The target is an adenylate kinase-related protein from Paenibacillus, possibly one domain of a longer chain.

Target sequence: MNRQLMKDTIQMLEQELPPLAGIRITAGSDERYLSDMARTLDAYDMTAQERRVLLGCYWLLRQAMRTHHHVPQDERLAGKAVLDGDFLLSLYYQFAARHGLTELIADMATVNKRIQIRRAEGKGTETELHRQMSRFLMKRYKQVAYEVI

Starting binder, an 80-residue minibinder: MDLSELLPELHQKVFKLSSLIETKDDDGNKEYVVTLVDFMVDIFKELKEKFKNDSDEINEAIEDFIEILEESRKKIRKKS

Predicted starting complex, target first:
């Protein structure tokens, strides 16, 4: 079960990133998306450390994009939401770079533009981050072989 | 992927936010903005070291972003 991976990932983020008042590092309302990504990661041959790092990157980037995409109309709340999202994105860059994943940063950079285009076209966007991460995984990692007895 | 595409967009967003918060009569928001800007400056100084041997365009974009963050912080503190 992927609950331990999610717990370990949140713990890793809390330990490695600046302690933050006002921004919560929790699964929260994104638990389903984290669980789906953890399941996708299970298909690939990688270390436990690599799994935590990739899930952590996914969480940070998802939170940044969610924060920017649900900006309140009230100008005071909107300003805070924009800043929070920018800070989360900065944390994503820091975390990914510390773990040698600058290629992930490069590969994921286009997803925001694609989401904006899809929104302008009236299309759904909630799976686009997961799809882009999956494309990165297919390029960089081998799938797990089945055990045969 | 060219990080210079990401940094200008983030850069513009942070600058606009700091201007909006700076004009408000709410010292709690000023402290929050300064705290996050301080963290972001430290983050991008670390990124500058990671990318120091990359293209001049990337290095210049990171340095420009750090300068804008530091300028925003000065404006917020000067008003207090």
């Amino acid at each position: 079960m992927n609950r331990q991976l999610m717990k370990d990932t949140i713990q890793m983020l809390e330990q490695e990133l600046p302690p933050l008042a006002g921004i919560r590092i929790t699964a929260g309302s994104d638990e389903r998306y984290l669980s789906d990504m953890a399941r996708t990661l299970d298909a690939y041959d990688m270390t436990a450390q690599e799994r935590r790092v990739l899930l952590g990157c996914y969480w940070l980037l998802r939170q940044a994009m969610r924060t920017h995409h649900h900006v309140p109309q009230d100008e005071r709340l909107a300003g805070k939401a924009v800043l929070d999202g920018d800070f989360l994105l900065s944390l994503y860059y820091q975390f990914a770079a510390r773990h040698g994943l600058t290629e992930l940063i490069a590969d994921m950079a286009t997803v925001n533009k694609r989401i904006q285009i899809r929104r302008a076209e009236g299309k759904g966007t909630e799976t686009e981050l997961h799809r882009q991460m999956s494309r990165f995984l297919m390029k960089r990692y081998k799938q797990v072989a089945y055990e045969v007895i | 992927m060219d990080l210079s595409e990401l940094l200008p967009e983030l850069h513009q967003k942070v600058f606009k936010l700091s201007s909006l918060i700076e004009t408000k009569d709410d010292d709690g928001n000023k402290e929050y903005v300064v705290t996050l800007v301080d963290f972001m400056v430290d983050i991008f100084k670390e990124l500058k070291e990671k990318f120091k041997n990359d293209s001049d365009e990337i290095n210049e974009a990171i340095e420009d972003f750090i300068e804008i963050l530091e300028e925003s912080r000065k404006k917020i503190r000067k008003k207090s």

Every structure and every binding effect described here was computed, not measured in a laboratory.

The first mutant put glycine in place of Ser19, and predicted binding to the target went down. Ser19 sat on the binder's first helix and had no steady contact with the target. With glycine there, the model no longer placed the binder reliably. Since no contact was at stake, the likelier reason lies within the binder: glycine makes a helix more flexible. Ser19 stayed.

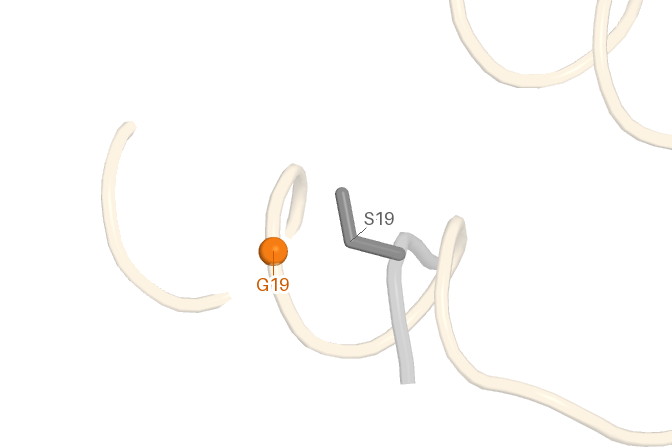
Close-up of glycine in place of Ser19, with the old side chain gray, the new one orange and the target's residues blue; no target residue is close enough to be drawn. Dashes in these pictures mark polar contacts in a single prediction; the description keeps to bonds found in a majority of the models.

The next mutant carried four mutations: valine in place of Leu3, tryptophan in place of Tyr32, histidine in place of Ile43 and tryptophan in place of Leu47. The model showed a large loss in affinity relative to the best design so far, which was still the start. Leu3 had touched the target's Ile105, Ile43 had lain against Ser90, Leu91 and Gln94, and Leu47 had met Tyr93. Tyr32, on the second helix, had contacted Lys80 and Leu83 and hydrogen-bonded to Asp84. None of these contacts could be traced in the mutant, because its predicted placement was unreliable. Swapping greasy Ile43 for polar histidine may have contributed, but the four mutations cannot be separated. None was kept.

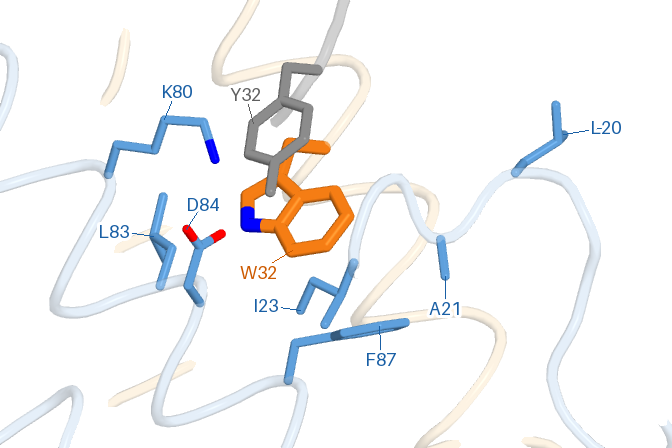
Close-up of tryptophan in place of Tyr32, near the target's Leu20, Ala21, Ile23, Lys80, Leu83, Asp84 and Phe87.

Then came asparagine in place of Lys13, on the first helix. Relative to the best design so far, this mutation made the predicted interaction with the target stronger. Lys13 had hydrogen-bonded to the target's His68 and touched Val82 and Asp86; Asn13 kept only Asp86. Elsewhere, the binder's Met1 gained Thr102 and Leu3 gained Ala106, while Leu10, Leu17 and Tyr32 each lost a contact. That tally does not explain the gain. The mutation was carried forward, and Asn13 became part of the best design so far.

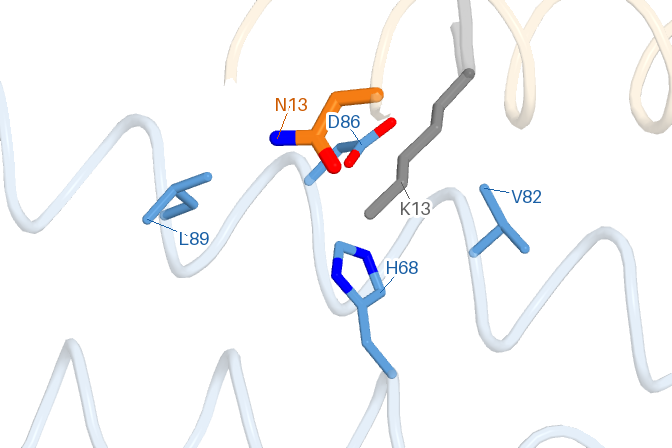
Close-up of asparagine in place of Lys13, near the target's His68, Val82, Asp86 and Leu89.

Another mutant combined tyrosine in place of Glu5, phenylalanine in place of Leu20, alanine in place of Phe39 and valine in place of Met40. What it produced, in the model, was much weaker binding. Phe39, on the second helix, had touched the target's Pro18 and Phe87; Ala39 reached only Phe87. Tyr5 kept Ala109 but lost Thr110, Phe20 exchanged Val82 for Gly79 and Lys80, and Val40 exchanged Asp86 for Ser90. The small alanine probably left a greasy contact area underfilled, though the loss belongs to the whole group. All four mutations were dropped.

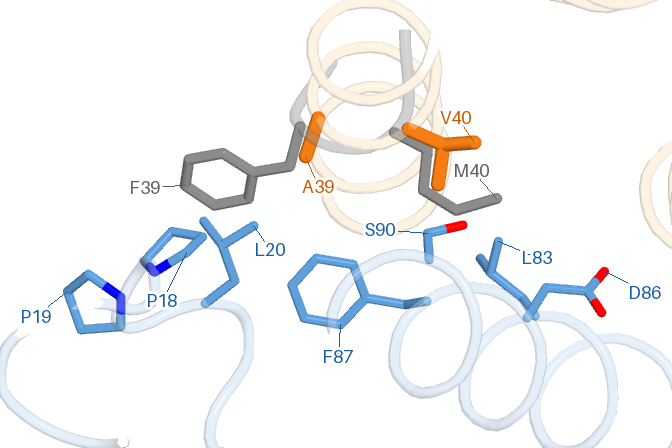
Close-up of valine in place of Met40 and alanine in place of Phe39, near the target's Pro18, Pro19, Leu20, Leu83, Asp86, Phe87 and Ser90.

With methionine in place of Phe51, near the end of the second helix, predicted binding went down. Both side chains touched the target's Thr102. The binder's Asn13 gained Val82 and its Leu3 lost Ala106, so the contacts barely tell the two designs apart. Methionine does lack the flat aromatic ring, which may matter here. Phe51 stayed.

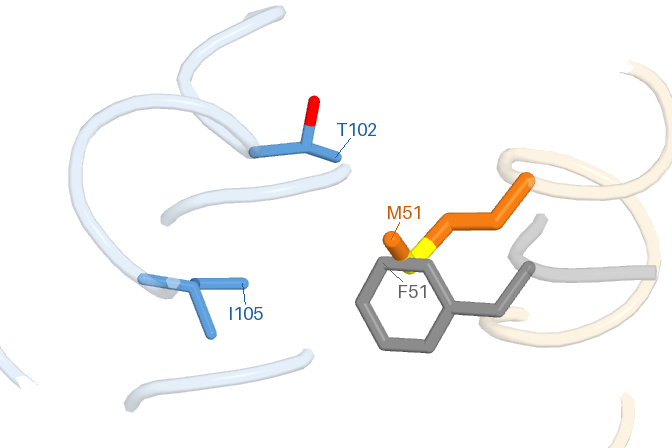
Close-up of methionine in place of Phe51, near the target's Thr102 and Ile105.

The following mutant had methionine in place of Lys16, tyrosine in place of Leu17, phenylalanine in place of Leu20 and serine in place of Lys24. It showed a predicted gain in affinity over the best design so far. Met16 lay more firmly against the target's Val82 than Lys16 had. Tyr17 settled against Val82, Leu83 and Asp86, and hydrogen-bonded to Asp86. Phe20 left Val82 for Gly79 and Lys80, just as it had in the earlier group containing alanine at position 39. Residue 24 had no steady contact either way. A plausible reason is that tyrosine offered both a ring and a polar group, where leucine offered only grease. The four were carried forward together, without showing which one mattered.

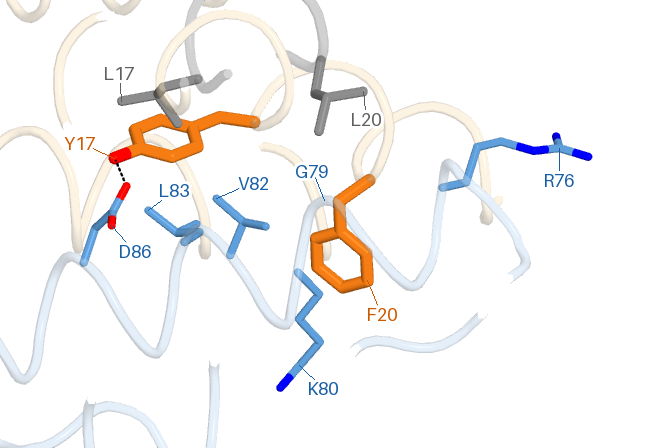
Close-up of tyrosine in place of Leu17 and phenylalanine in place of Leu20, with the old binder laid onto the new pose, near the target's Arg76, Gly79, Lys80, Val82, Leu83 and Asp86.

Next, lysine replaced Tyr32, tyrosine replaced Phe39, arginine replaced Phe44 and leucine replaced Lys50. Relative to the best design so far, the mutant's predicted interaction with the target was far weaker. Tyr32 had touched the target's Ala21, Lys80 and Leu83, with hydrogen bonds to the backbone of Ala21 and to Asp84. Phe39 had met Pro18, Pro19 and Phe87, Phe44 had met Tyr93, and Lys50 had met Ala97. The mutant had no dependable pose in which to look for replacements. Lysine at 32 would bring positive charge towards the target's Lys80, a possible source of trouble. The best design so far was unchanged.

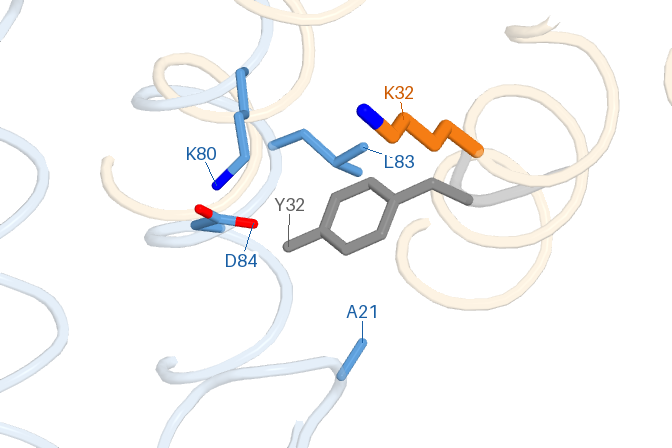
Close-up of lysine in place of Tyr32, with the variant laid onto the earlier design's pose, near the target's Ala21, Lys80, Leu83 and Asp84.

A further mutant placed isoleucine at Asn13, leucine at Tyr17, methionine at Phe20 and arginine at Lys50. The computed result was much weaker binding. Asn13 and Tyr17 had each hydrogen-bonded to the target's Asp86, and both bonds disappeared, as expected when greasy side chains replace polar ones. Met20 gave up Lys80 for Leu83, and Arg50 came close to the target's Arg98, a like charge. Some contacts were gained, including a hydrogen bond from the binder's Glu9 to Tyr93, but they did not rescue the group. The mutations were set aside.

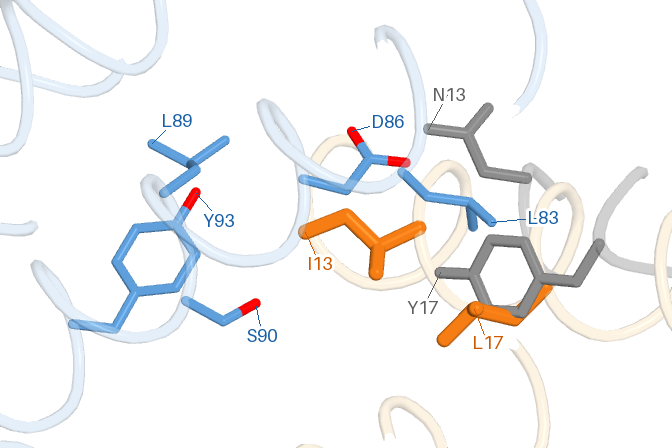
Close-up of isoleucine in place of Asn13 and leucine in place of Tyr17, with the old binder laid onto the new pose, near the target's Leu83, Asp86, Leu89, Ser90 and Tyr93.

With histidine in place of Tyr17, phenylalanine in place of Leu36, methionine in place of Phe39 and tryptophan in place of Glu46, predicted binding fell by a large margin. His17 kept the hydrogen bond to the target's Asp86 but lost Val82. Phe36 gained Ala21, Ile23 and Asp84, while Met39 lost both prolines. Trp46 still touched Arg98 but could not keep the salt bridge that Glu46 had made with it. Losing that charge pairing may have hurt, and the extra contacts of Phe36 were not enough to offset the group's losses. Nothing was carried forward.

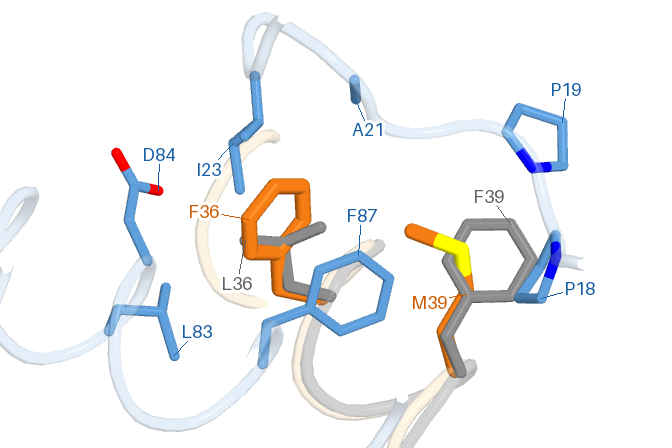
Close-up of phenylalanine in place of Leu36 and methionine in place of Phe39, near the target's Pro18, Pro19, Ala21, Ile23, Leu83, Asp84 and Phe87.

Then valine replaced Asp2, threonine replaced Met16, lysine replaced Tyr32 and asparagine replaced Phe44. The model gave this mutant a large loss in affinity relative to the best design so far. Met16 had touched the target's Val82 and Phe44 had touched Tyr93; Asp2 had made only slight contact. Tyr32 held the same contacts as when lysine was first tried there. Again no trustworthy pose emerged. Asparagine is a poor substitute for a greasy ring facing Tyr93, which may be part of the reason. The best design so far stood.

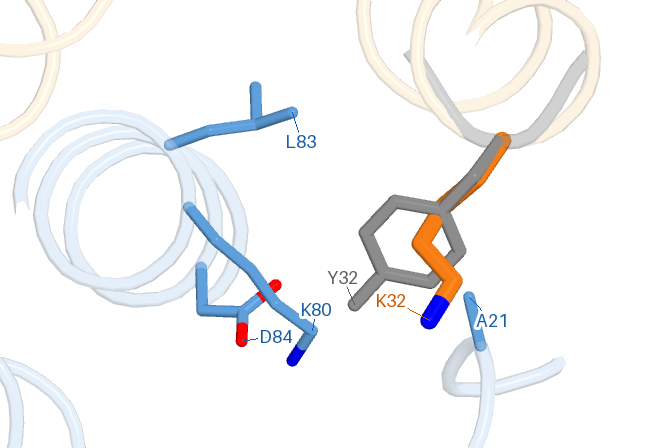
Close-up of lysine in place of Tyr32, with the variant laid onto the earlier design's pose, near the target's Ala21, Lys80, Leu83 and Asp84.

Histidine in place of Gln12, a single mutation on the first helix, made the predicted interaction with the target stronger. Gln12 had no steady contact, and His12 only grazed the target's Asn112. The surroundings changed more: the binder's Glu5 gained Ala109 and Thr110, Leu6 moved from Tyr93 to Ile105, and Leu10 lost Asp86 and Leu89. A slight shift of the helix might account for this, but the contacts do not settle the cause. His12 was carried forward.

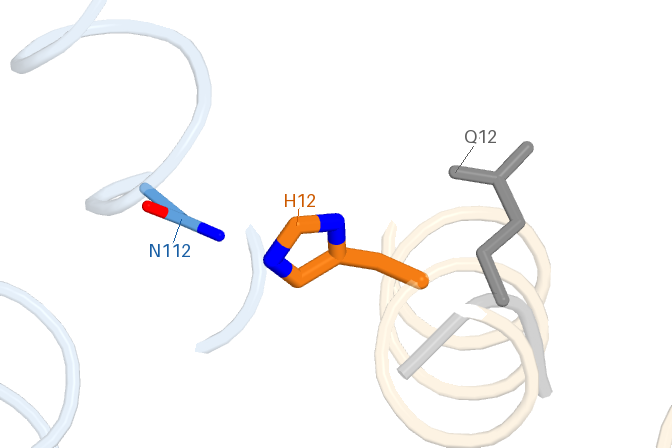
Close-up of histidine in place of Gln12, with the old binder laid onto the new pose, near the target's Asn112.

Proline in place of Tyr17 was also tested alone, and the expected outcome was much weaker binding. In the best design so far, Tyr17 touched the target's Leu83; Pro17 held no steady contact. The binder's Asn13 lost its hydrogen bond to Tyr93, and Phe51 lost Ile105. Proline tends to break helices, and this position lies within one, so damage to the helix is a likely reason. Tyr17 stayed.

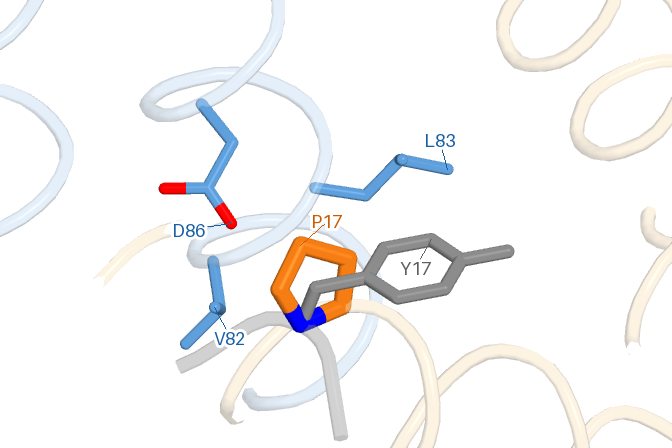
Close-up of proline in place of Tyr17, near the target's Val82, Leu83 and Asp86.

Another group put methionine in place of Glu9, asparagine in place of Tyr32, valine in place of Thr35 and tyrosine in place of Phe39. Predicted binding went down sharply, and the binder shifted on the target. Met9 lost the hydrogen bond that Glu9 had made to Tyr93. Asn32 lost every steady contact, including the hydrogen bond to Asp84. Tyr39, by contrast, kept Pro18, Leu20 and Phe87. Asparagine is smaller than tyrosine and has no ring, which may explain the emptiness at 32. The group was rejected.

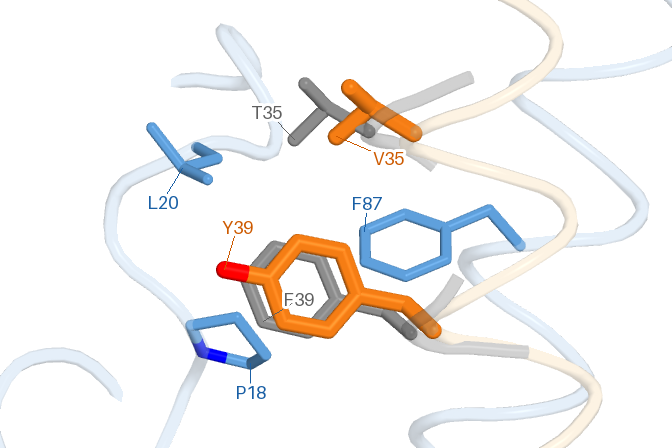
Close-up of tyrosine in place of Phe39 and valine in place of Thr35, near the target's Pro18, Leu20 and Phe87.

Phenylalanine in place of Tyr32 then tested that position on its own. The mutant showed a large predicted loss in affinity relative to the best design so far. Phenylalanine is tyrosine without the hydroxyl, so it kept the ring and the contact with the target's Leu83 but lost the hydrogen bond to Asp84, along with Ala21 and Lys80. Glu5 and Glu9 of the binder also lost contacts. The missing hydroxyl is the natural suspect, and Tyr32 was retained.

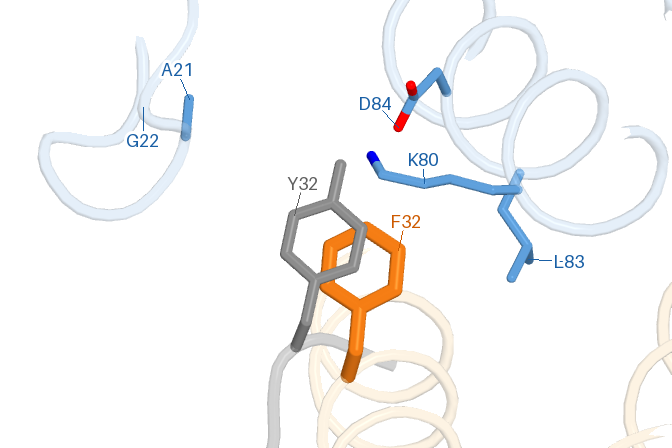
Close-up of phenylalanine in place of Tyr32, near the target's Ala21, Gly22, Lys80, Leu83 and Asp84.

Isoleucine in place of Thr35, on the second helix, made the predicted interaction weaker than in the best design so far. Neither side chain had a steady contact. The binder's Asn13 gained Val82 and Asp86, but Met1 lost Glu103 and Glu5 lost Ala109 and Thr110. The extra grease found no partner on the target, which may be why it brought no benefit. Thr35 stayed.

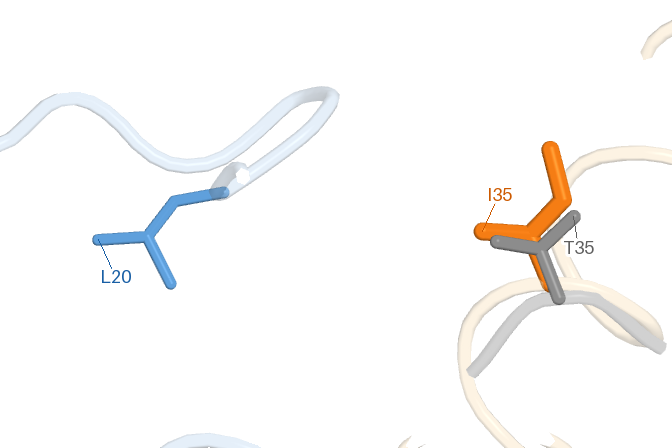
Close-up of isoleucine in place of Thr35, near the target's Leu20.

Histidine in place of Leu10, on the first helix, produced weaker binding in the prediction. Leu10 had lain against the target's Tyr93, and His10 touched nothing steadily. Leu6 of the binder took up Tyr93 instead, while Met1 lost Thr102 and Glu103. Histidine is more polar than leucine and probably suits a greasy contact less well. The mutation was not kept.

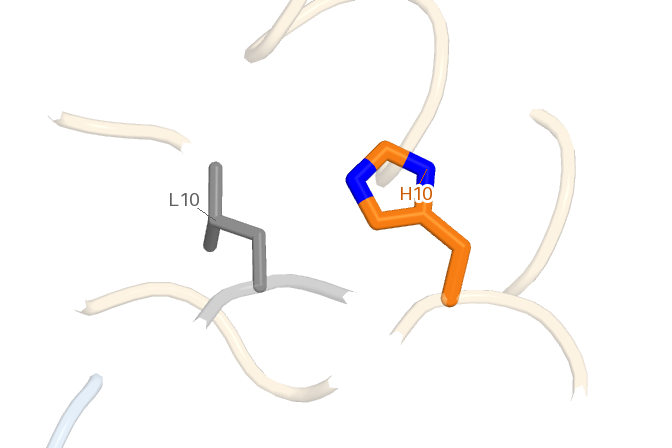
Close-up of histidine in place of Leu10, with the old binder laid onto the new pose; no target residue is close enough to be drawn.

One more mutant had arginine in place of both Glu5 and Glu9, serine in place of Phe20 and histidine in place of Phe39. It was predicted to bind far more weakly than the best design so far, and its pose shifted. Glu5 had formed a salt bridge with the target's Lys113, and Glu9 a hydrogen bond to Tyr93; neither arginine had a steady contact. Ser20 lost Gly79, Val82 and Leu83, and His39 lost Leu20. Arginine shares the positive charge of Lys113, so repulsion is a reasonable inference. All four mutations were discarded.

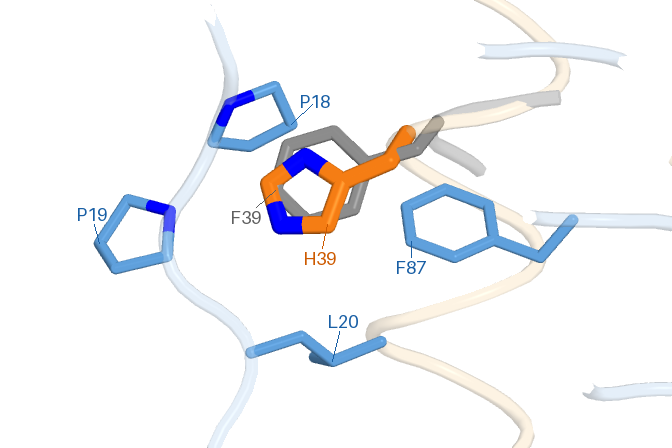
Close-up of histidine in place of Phe39, near the target's Pro18, Pro19, Leu20 and Phe87.

That left the mutant with His12 as the best overall. It combined His12, Asn13, Met16, Tyr17, Phe20 and Ser24, and was predicted to bind far better than the start.

Best design: MDLSELLPELHHNVFMYSSFIETSDDDGNKEYVVTLVDFMVDIFKELKEKFKNDSDEINEAIEDFIEILEESRKKIRKKS

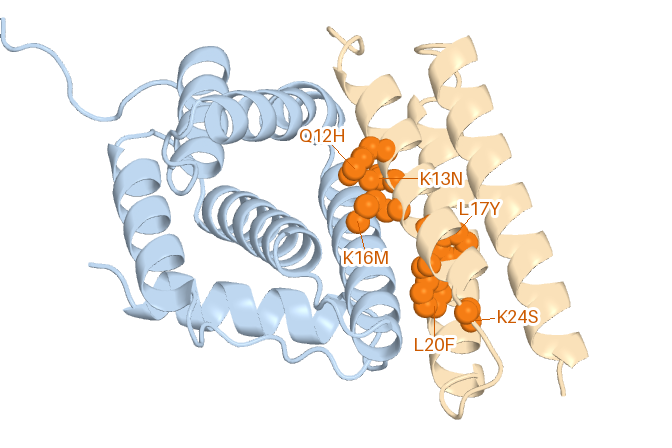
The whole complex, target pale blue and binder pale orange, with the side chains that differ from the start shown as orange spheres.

What does this target want from a binder? The predictions favor tyrosine at position 32, with its ring against Leu83 and its hydroxyl available for Asp84. Phenylalanine alone cost a great deal there, and tryptophan, lysine and asparagine all appeared in groups that failed. Position 39 seems to want phenylalanine against Pro18 and Phe87, though its replacements were only ever tested in company. Leu10 and Phe51 also favor staying greasy, the latter preferably aromatic, since single mutations at each weakened predicted binding.

On the first helix, asparagine at 13 and histidine at 12 each helped alone, for reasons the contacts leave open. Methionine at 16, tyrosine at 17 and phenylalanine at 20 arrived together, so their shares are unknown; phenylalanine at 20 also appeared in a failed group. Glutamate at 5, 9 and 46 suits Lys113, Tyr93 and Arg98 respectively, although that advice rests on grouped mutations.

The predictions advise against proline at 17 and glycine at 19, within the first helix, and against isoleucine at 35, where it found no partner. Positive charge near Lys80, Arg98 or Lys113 also looks unwise, with the caution that it was only tested alongside other changes.